Client: The target is a Panacea domain-containing protein from Staphylococcaceae, with this sequence: MAKAELIAKYLIKRAREYNISDVSPLKLQKLLYLAYEEFVKVHRRPLFNGDFEVWRHGPVVRNIYDEYKVFGSEVISLDTSVKESELTKDTKEIVNKVINEHGHKSAWDLVDETHRKDGPWYIKMERGESIIEFDDIKKVVEK

The starting minibinder is: MSKELREFYEKYLDESSPELKKLFKEVKEKEEKGELKLTDEELFEKFDEQFQKDLKKKKEKKKQ

Computed backbone of the complex, before any changes:
């Protein structure tokens, strides 16, 4: 199981290869969440080890926030190498699918999608709960 | 504040806590007076700080 950090770097790299030039820290978090959600929908297991926090602007992986927050609301410009051999075919296929389906959308459009009333973020937020776990996502996507 | 950030908060305002509604109103009033000195990133963090307080309140009320 790849770490969230490696998957985030792959998302940035692949988005650039798809000519998507507006990946900010906020957009990265939303694409990462949508990739996780799609992976659970298709493969019924976690994309990476770790949980999402419930933030005003949708689900957030804390260590990814800490790594990229230096860019604020700007486009992430850091060049990073990606050891793609450490990523499974299943992971790469889901990331590519999510970028193809969602990568053209603005960060704010993606936030709106994570705020849907039948989604895990909304359910946890309404309960005053601060963490979205694998099982929370699995219950929603199995419907 | 940027148009996109304002539109986001306006879209979800009715579902927001009274404290978040008050915070947004205060920010808008300062902006209208030309007195808003916070960047979008600072506003982003300020709103999330209040949102986290609101989550704690919801959690505590459910225990009662």
């Amino acid at each position: 199981m790849a770490k969230a950090e490696l998957i985030a770097k792959y998302l940035i790299k692949r988005a650039r290869e798809y000519n998507i030039s507006d990946v900010s820290p906020l957009k990265l978090q939303k694409l990462l969440y949508l990739a996780y959600e799609e992976f659970v929908k298709v493969h019924r297991r976690p994309l990476f080890n770790g949980d999402f926090e419930v933030w005003r602007h949708g689900p957030v992986v804390r260590n990814i926030y800490d790594e990229y927050k230096v860019f604020g609301s700007e486009v992430i410009s850091l060049d990073t190498s990606v050891k793609e051999s450490e990523l499974t075919k299943d992971t790469k296929e889901i990331v590519n699918k999510v970028i193809n389906e969602h990568g053209h959308k603005s960060a704010w459009d993606l936030v709106d999608e994570t705020h849907r009333k039948d989604g895990p973020w909304y359910i946890k937020m309404e309960r005053g709960e601060s963490i979205i776990e694998f099982d929370d996502i699995k219950k929603v996507v199995e419907k | 504040m940027s148009k996109e950030l304002r539109e986001f908060y306006e879209k979800y305002l009715d579902e927001s806590s009274p404290e978040l509604k008050k915070l947004f109103k205060e920010v808008k009033e300062k902006e209208e007076k030309g007195e808003l000195k916070l960047t979008d990133e600072e506003l982003f963090e300020k709103f999330d700080e209040q949102f986290q307080k609101d989550l704690k309140k919801k959690k505590e009320k459910k225990k009662q």

Consultant: Every structure and outcome discussed here comes from computation, and none from measurement.

Client: What does Tyr9Phe+Tyr12Ala+Lys59Asn do to the binder?

Consultant: It is predicted to impair binding. In the first helix, Tyr9 loses its hydrogen bond and packing with target His57, while Ala12 gives up tyrosine's hydrogen bond to target Asp112 and its contact with His115. In the third helix, Asn59 adds a hydrogen bond to the target's Gly128 backbone. The tyrosine losses probably outweigh that gain, though the substitutions cannot be judged separately. The starting design remains the template.

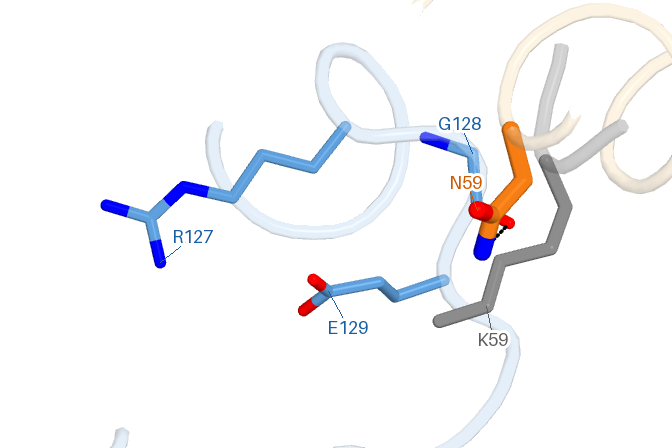
Lys59Asn beside target Arg127, Gly128 and Glu129, with the old side chain gray, the new one orange and target residues blue. Only one of the repeated predictions is pictured each time, with dashes for its possible hydrogen bonds; the description keeps to bonds found in a majority of the models.

Client: And Leu55Arg on its own?

Consultant: The model predicts that it greatly impairs binding. Leu55, in the third helix, rests against target Val54, Met125 and Gly128. With arginine, the binder has no reliable placement. A long, charged side chain seems poorly suited to this largely nonpolar patch.

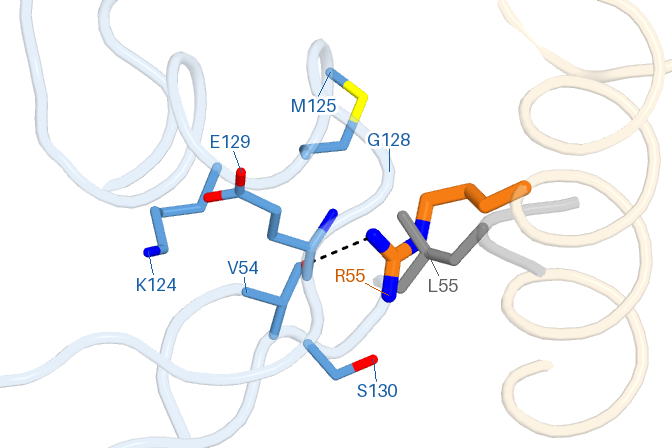
Leu55Arg with target residues including Val54, Met125 and Gly128.

Client: How does Glu15Arg+Glu41Asp fare?

Consultant: Predicted binding is essentially unchanged. The shorter Asp41 settles against target Gly72 and hydrogen-bonds to the Ser73 backbone, where glutamate only grazed Gly72. Arg15, however, puts a positive charge near target Lys117, where Glu15 had no lasting contact. The effects may cancel, or both may be small. Neither substitution is kept.

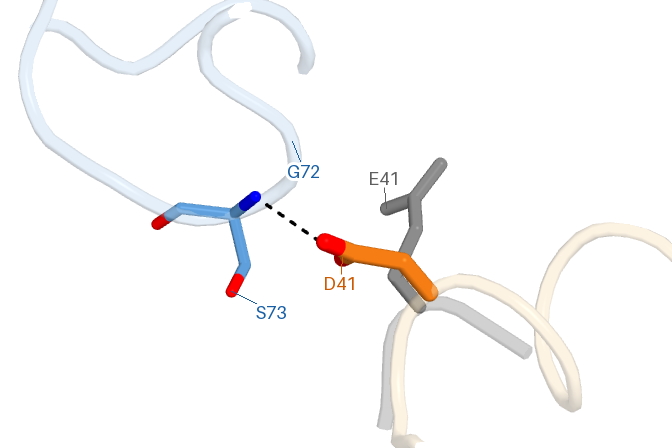
Glu41Asp near target Gly72 and Ser73.

Client: What about Tyr12Phe+Glu45Gln+Lys58Asn?

Consultant: That combination is predicted to impair binding severely. Phe12 lacks the hydroxyl that bonded to target Asp112, and neutral Asn58 cannot reproduce lysine's salt bridge with target Glu126. Glu45 was only brushing target Tyr65. Removing polar anchors from both helices could be the cause, but the modelled complex is too uncertain to reveal new contacts.

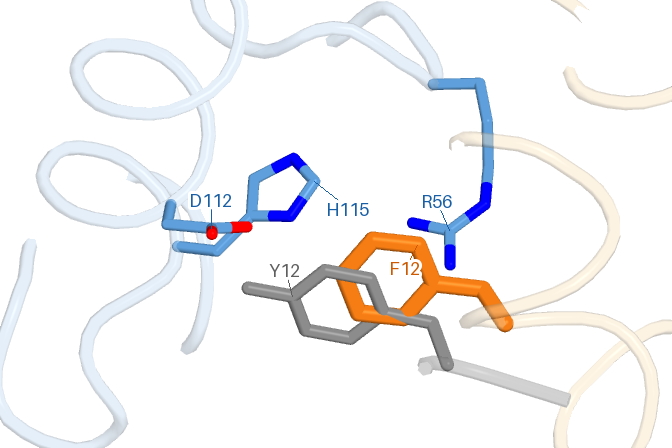
Tyr12Phe with target Arg56, Asp112 and His115.

Client: What happens with Lys46Leu?

Consultant: It is predicted to improve binding. Neither lysine nor leucine at this third-helix position touches the target consistently, so the contacts offer no explanation. Leucine might stabilize the binder's own helical fold, but that is conjecture. Leu46 enters the template.

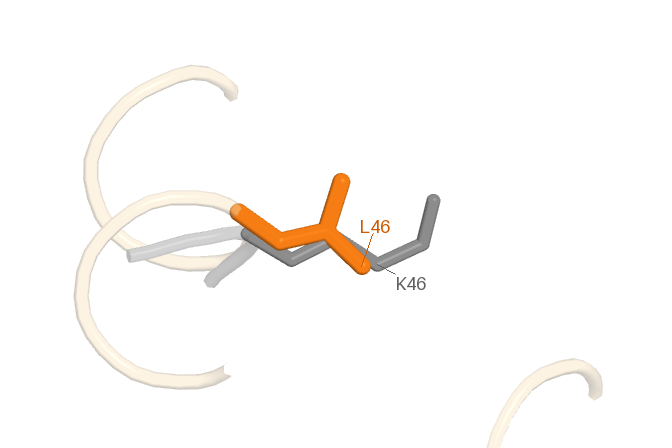
Lys46Leu, with no target residue near enough to be drawn.

Client: On that template, what does Glu4Lys+Phe8Tyr+Tyr12His give?

Consultant: These first-helix substitutions are predicted to impair binding. Tyr8 preserves phenylalanine's packing against target Arg56, His57, Trp108 and Val111, and adds a hydrogen bond to Arg56. His12 still bonds to target Asp112 but no longer packs against it or His115, and Lys4 largely leaves the target Trp108 contact that glutamate made. Retaining hydrogen bonds may not compensate for a looser fit.

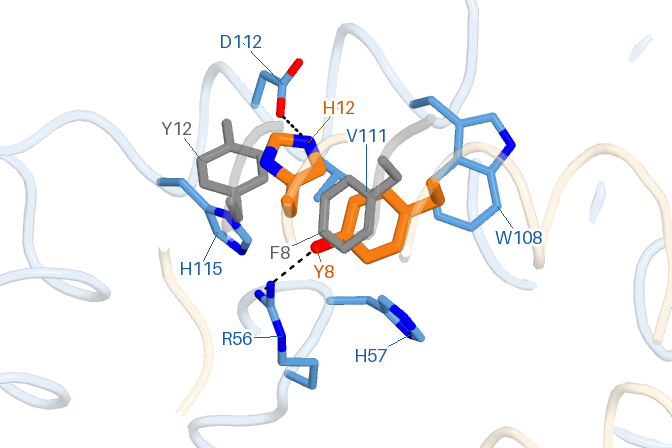
Phe8Tyr and Tyr12His with target residues including Arg56, Trp108, Asp112 and His115.

Client: What is the effect of Phe51Tyr?

Consultant: It is predicted to impair binding sharply. Phe51, in the third helix, nestles among target Val54, Trp55, Arg56, Trp121 and Met125. Tyrosine retains only Trp55 and Arg56. Elsewhere, binder Tyr9 loses target His57, although binder Glu41 and Glu45 gain packing against target Tyr65. The added hydroxyl probably fits badly in this mostly hydrophobic pocket, shifting the binder.

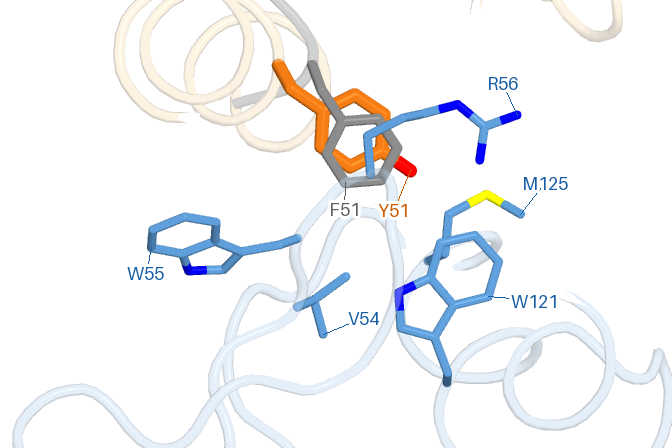
Phe51Tyr amid target Val54, Trp55, Arg56, Trp121 and Met125.

Client: How about Glu4Val+Glu41Gln?

Consultant: The pair is predicted to impair binding. Val4 still touches target Trp108, and Gln41 trades packing on target Gly72 for a hydrogen bond to Tyr65. Meanwhile, binder Leu5 and Phe44 both lose Trp108, with Phe44 also leaving target Leu26 and meeting Trp55 and Tyr65 instead. Uncovering the large Trp108 ring may be the cost.

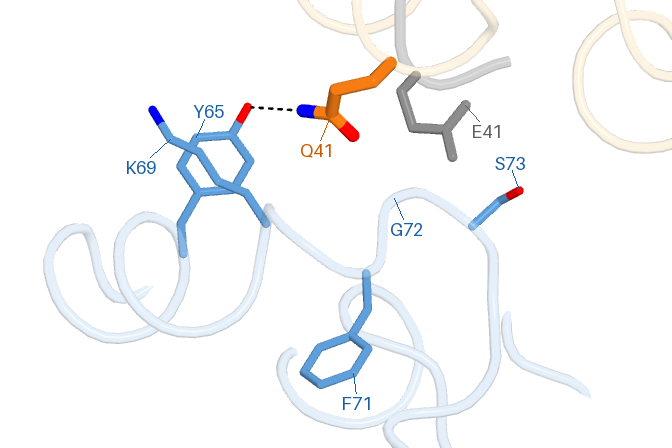
Glu41Gln with target residues including Tyr65, Gly72 and Ser73.

Client: And Phe8Trp+Tyr12Leu+Glu45Asp?

Consultant: Again, the prediction is impaired binding. Trp8 keeps phenylalanine's partners and also reaches target His115, while Asp45 preserves the hydrogen bond Glu45 makes to target Tyr65 in this template. Leu12 can form no side-chain bond to target Asp112 and merely skims Arg56. That is a plausible cause, though binder Glu4 also loses target Trp108, and binder Phe44 loses target Leu26.

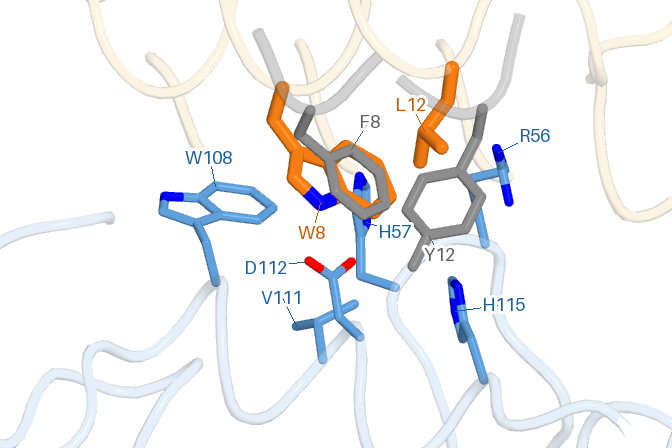
Phe8Trp and Tyr12Leu with target residues including His57, Trp108, Asp112 and His115.

Client: What comes of Tyr9Arg+Lys11Glu+Asp48Asn?

Consultant: This round is predicted to impair binding. Arg9 abandons target Arg56 and His57 for packing on Trp108 and a salt bridge with Asp112. Glu11 replaces lysine's salt bridge to that same aspartate with a like-charge encounter. Asn48, like Asp48, packs against target Trp55 and bonds to the Arg56 backbone. The first helix therefore looks the likelier source of trouble, especially as binder Glu4 and Leu5 lose target Trp108.

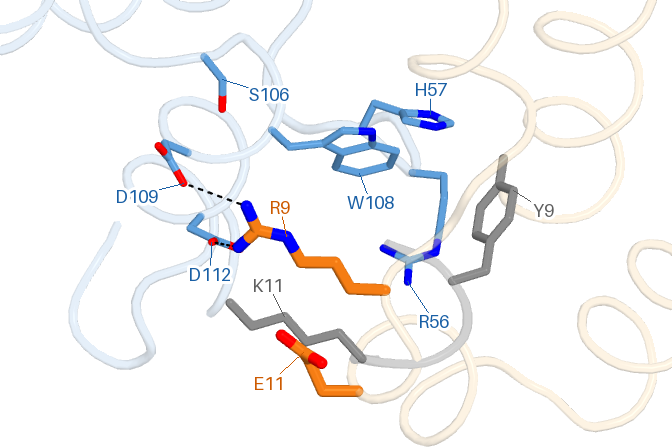
Tyr9Arg and Lys11Glu with target residues including His57, Trp108 and Asp112.

Client: What does Phe51Trp do?

Consultant: It is predicted to impair binding. Tryptophan retains target Trp55, Arg56, Trp121 and Met125, and exchanges packing on Val54 for a hydrogen bond to its backbone. However, binder Tyr9 loses target His57 and binder Tyr12 loses target His115. The larger ring seems to be accommodated at the first helix's expense. Together with the tyrosine result, this suggests a pocket particular about both size and polarity.

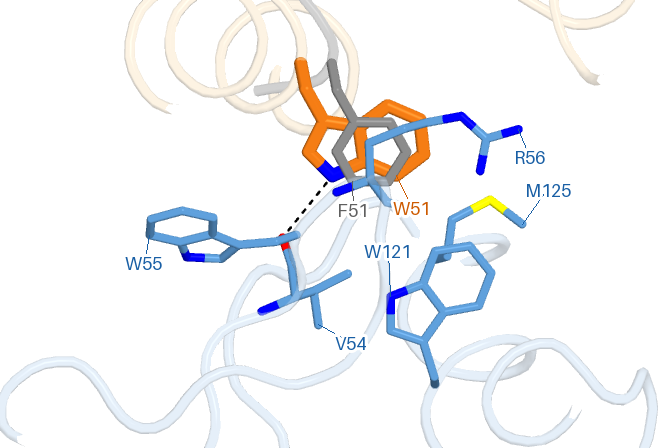
Phe51Trp among target Val54, Trp55, Arg56, Trp121 and Met125.

Client: What about Leu20Phe+Phe44Met+Lys63Glu?

Consultant: Together they are predicted to improve binding greatly. Phe20, in the second helix, packs against target Arg56, which leucine hardly reached; aromatic rings often pair well with arginine. Flexible Met44 keeps phenylalanine's contacts with target His57 and Trp108, though not Leu26. Position 63 has no lasting contact either way. No substitution can take sole credit, and all three join the template.

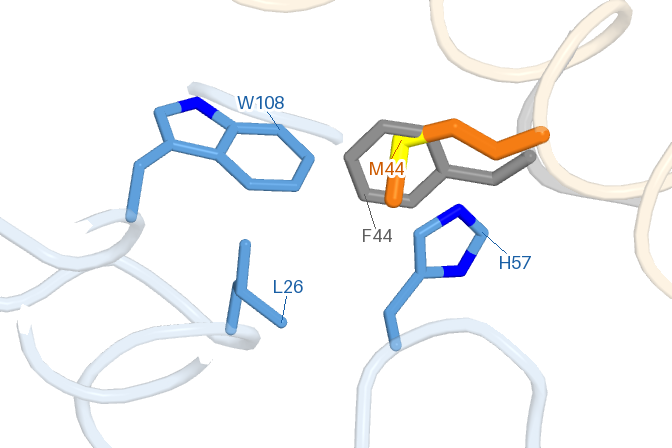
Phe44Met beside target Leu26, His57 and Trp108.

Client: From there, how does Phe8Lys fare?

Consultant: It is predicted to impair binding heavily. The phenyl ring lay against target Arg56, His57, Trp108 and Val111, whereas lysine keeps only Trp108. A slender chain probably cannot fill that space, and its positive charge is an awkward neighbor for target Arg56. Tyrosine and tryptophan both preserved those contacts, which points to a site shaped for a ring.

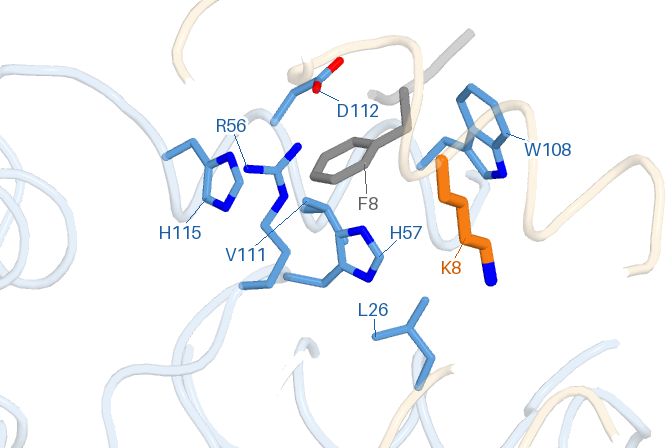
Phe8Lys with target residues including Arg56, His57, Trp108 and Val111.

Client: And Glu15Asp+Asp48Asn?

Consultant: This pair is predicted to improve binding, and both substitutions pass into the template. Asp15 drops glutamate's faint contacts with target Lys117 and Tyr122. Asn48 maintains the packing on target Trp55 and the bond to the Arg56 backbone, while binder Met44 now reaches target Leu26. A neutral amide may be easier to bury than a carboxylate. But Asn48 also appeared in an unfavorable combination and is never tested alone, so its contribution is uncertain.

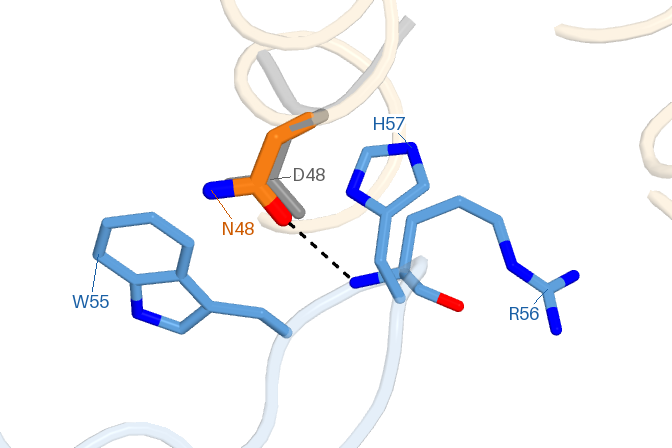
Asp48Asn next to target Trp55, Arg56 and His57.

Client: What is the outcome of Lys11Gly+Glu45Ala?

Consultant: It is predicted to impair binding by a wide margin. Gly11 forfeits the salt bridge to target Asp112, and Ala45 touches target Tyr65 without glutamate's hydrogen bond. Binder Tyr12 also loses its hold on target Asp112 and His115, and binder Phe20 leaves target Arg56. Glycine may loosen the first helix, compounding the direct losses.

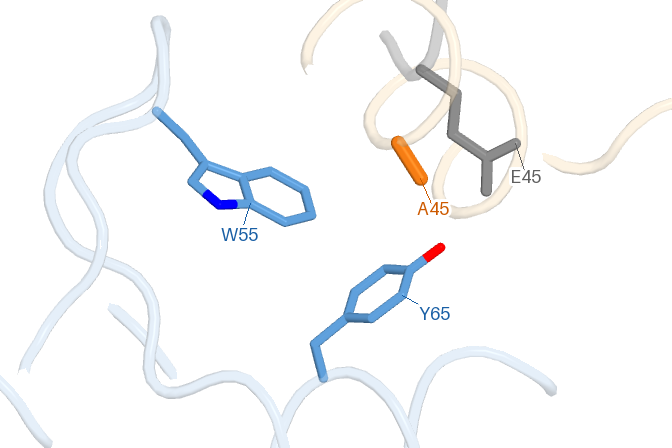
Glu45Ala near target Trp55 and Tyr65.

Client: How does Met44Glu+Lys62Leu compare with the template?

Consultant: The model predicts that it strongly impairs binding. Glu44 leaves methionine's site among target Leu26, His57 and Trp108, and only grazes Tyr65. Leu62 still packs against target Arg127 but lacks lysine's hydrogen bond to the Glu126 backbone. Binder Tyr9 and Asn48 lose their hydrogen bonds too. A carboxylate in a largely nonpolar site is the likelier problem, though it is not isolated here.

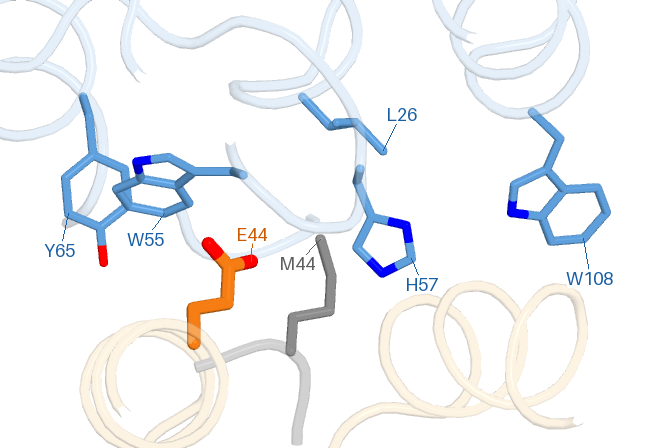
Met44Glu with target residues including Leu26, His57, Tyr65 and Trp108.

Client: What about Leu55Gly?

Consultant: It is predicted to impair binding. Leucine covers target Val54, Met125, Gly128 and Ser130 in this template, while glycine scarcely meets Gly128. Binder Gln52 also loses its hydrogen bond to the target's Val54 backbone. Considering arginine as well, the patch seems to need filling, and with something nonpolar.

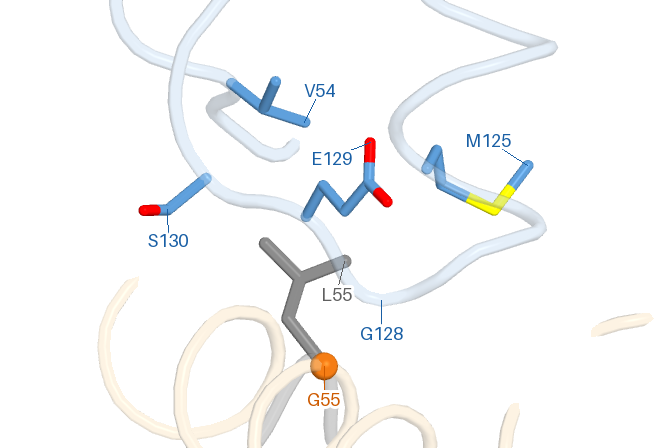
Leu55Gly with target residues including Val54, Met125, Gly128 and Ser130.

Client: And Met44Phe+Phe51Leu+Leu55Val?

Consultant: These are predicted to impair binding drastically, and no dependable arrangement of the complex emerges. Phe44 sat against target His57 and Trp108 in earlier templates, so suspicion falls more on the other substitutions. Leu51 and Val55 both shrink side chains that share target Val54 and Met125, and may leave that surface underfilled despite staying hydrophobic.

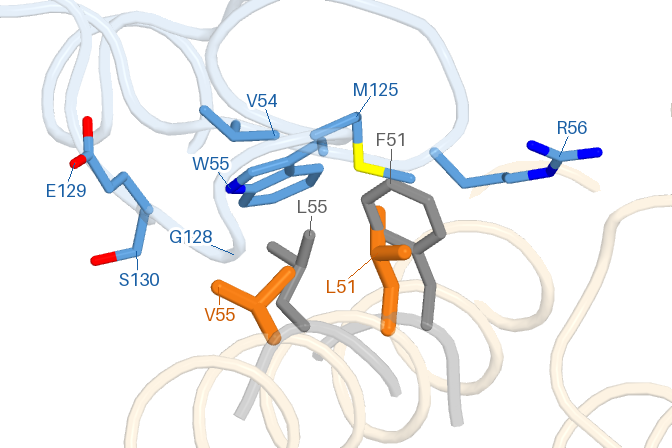
Phe51Leu and Leu55Val with target residues including Val54, Trp55, Met125 and Gly128.

Client: Which design comes out best overall?

Consultant: The template carrying Glu15Asp+Leu20Phe+Phe44Met+Lys46Leu+Asp48Asn+Lys63Glu. It is predicted to bind far better than the starting design, with a confidently modelled interface. Its sequence is: MSKELREFYEKYLDDSSPEFKKLFKEVKEKEEKGELKLTDEELMELFNEQFQKDLKKKKEKKEQ

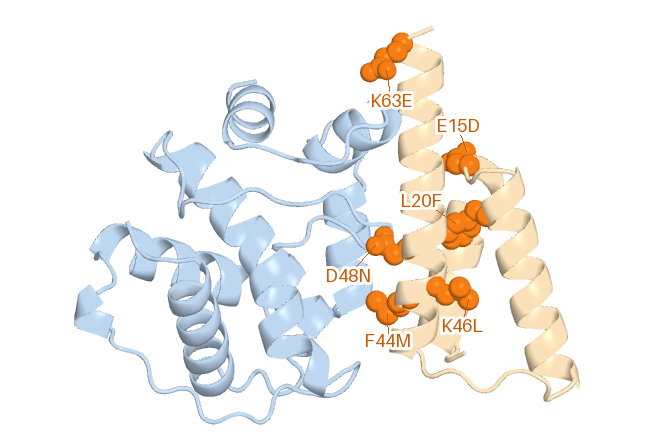
The whole final complex, with the target pale blue, the binder pale orange and side chains that differ from the start as orange spheres.

Client: So what does this target want from a binder?

Consultant: The predictions favor close-fitting, nonpolar side chains around the target's Val54 to His57 loop and neighboring helices. Single substitutions give the clearest evidence: the binder does best with Phe51 against target Trp121 and Met125, Leu55 over target Val54 and Met125, and an aromatic ring at position 8, preferably phenylalanine, between target Arg56 and Trp108. Combined substitutions support Met44 against target Trp108 and Phe20 against target Arg56.

Around that core, the models favor polar partners: binder Tyr9 for target His57, Lys11 and Tyr12 for target Asp112, Glu45 for target Tyr65, Asn48 and Gln52 for the target loop's backbone, and Lys58 and Lys62 for target Glu126. Leu46 is favored without touching the target.

They argue against charges at binder positions 8, 44 and 55, a hydroxyl or extra bulk at 51, shrinking 55, and an acidic side chain facing target Asp112. In these models, a new hydrogen bond seldom makes up for disturbed packing.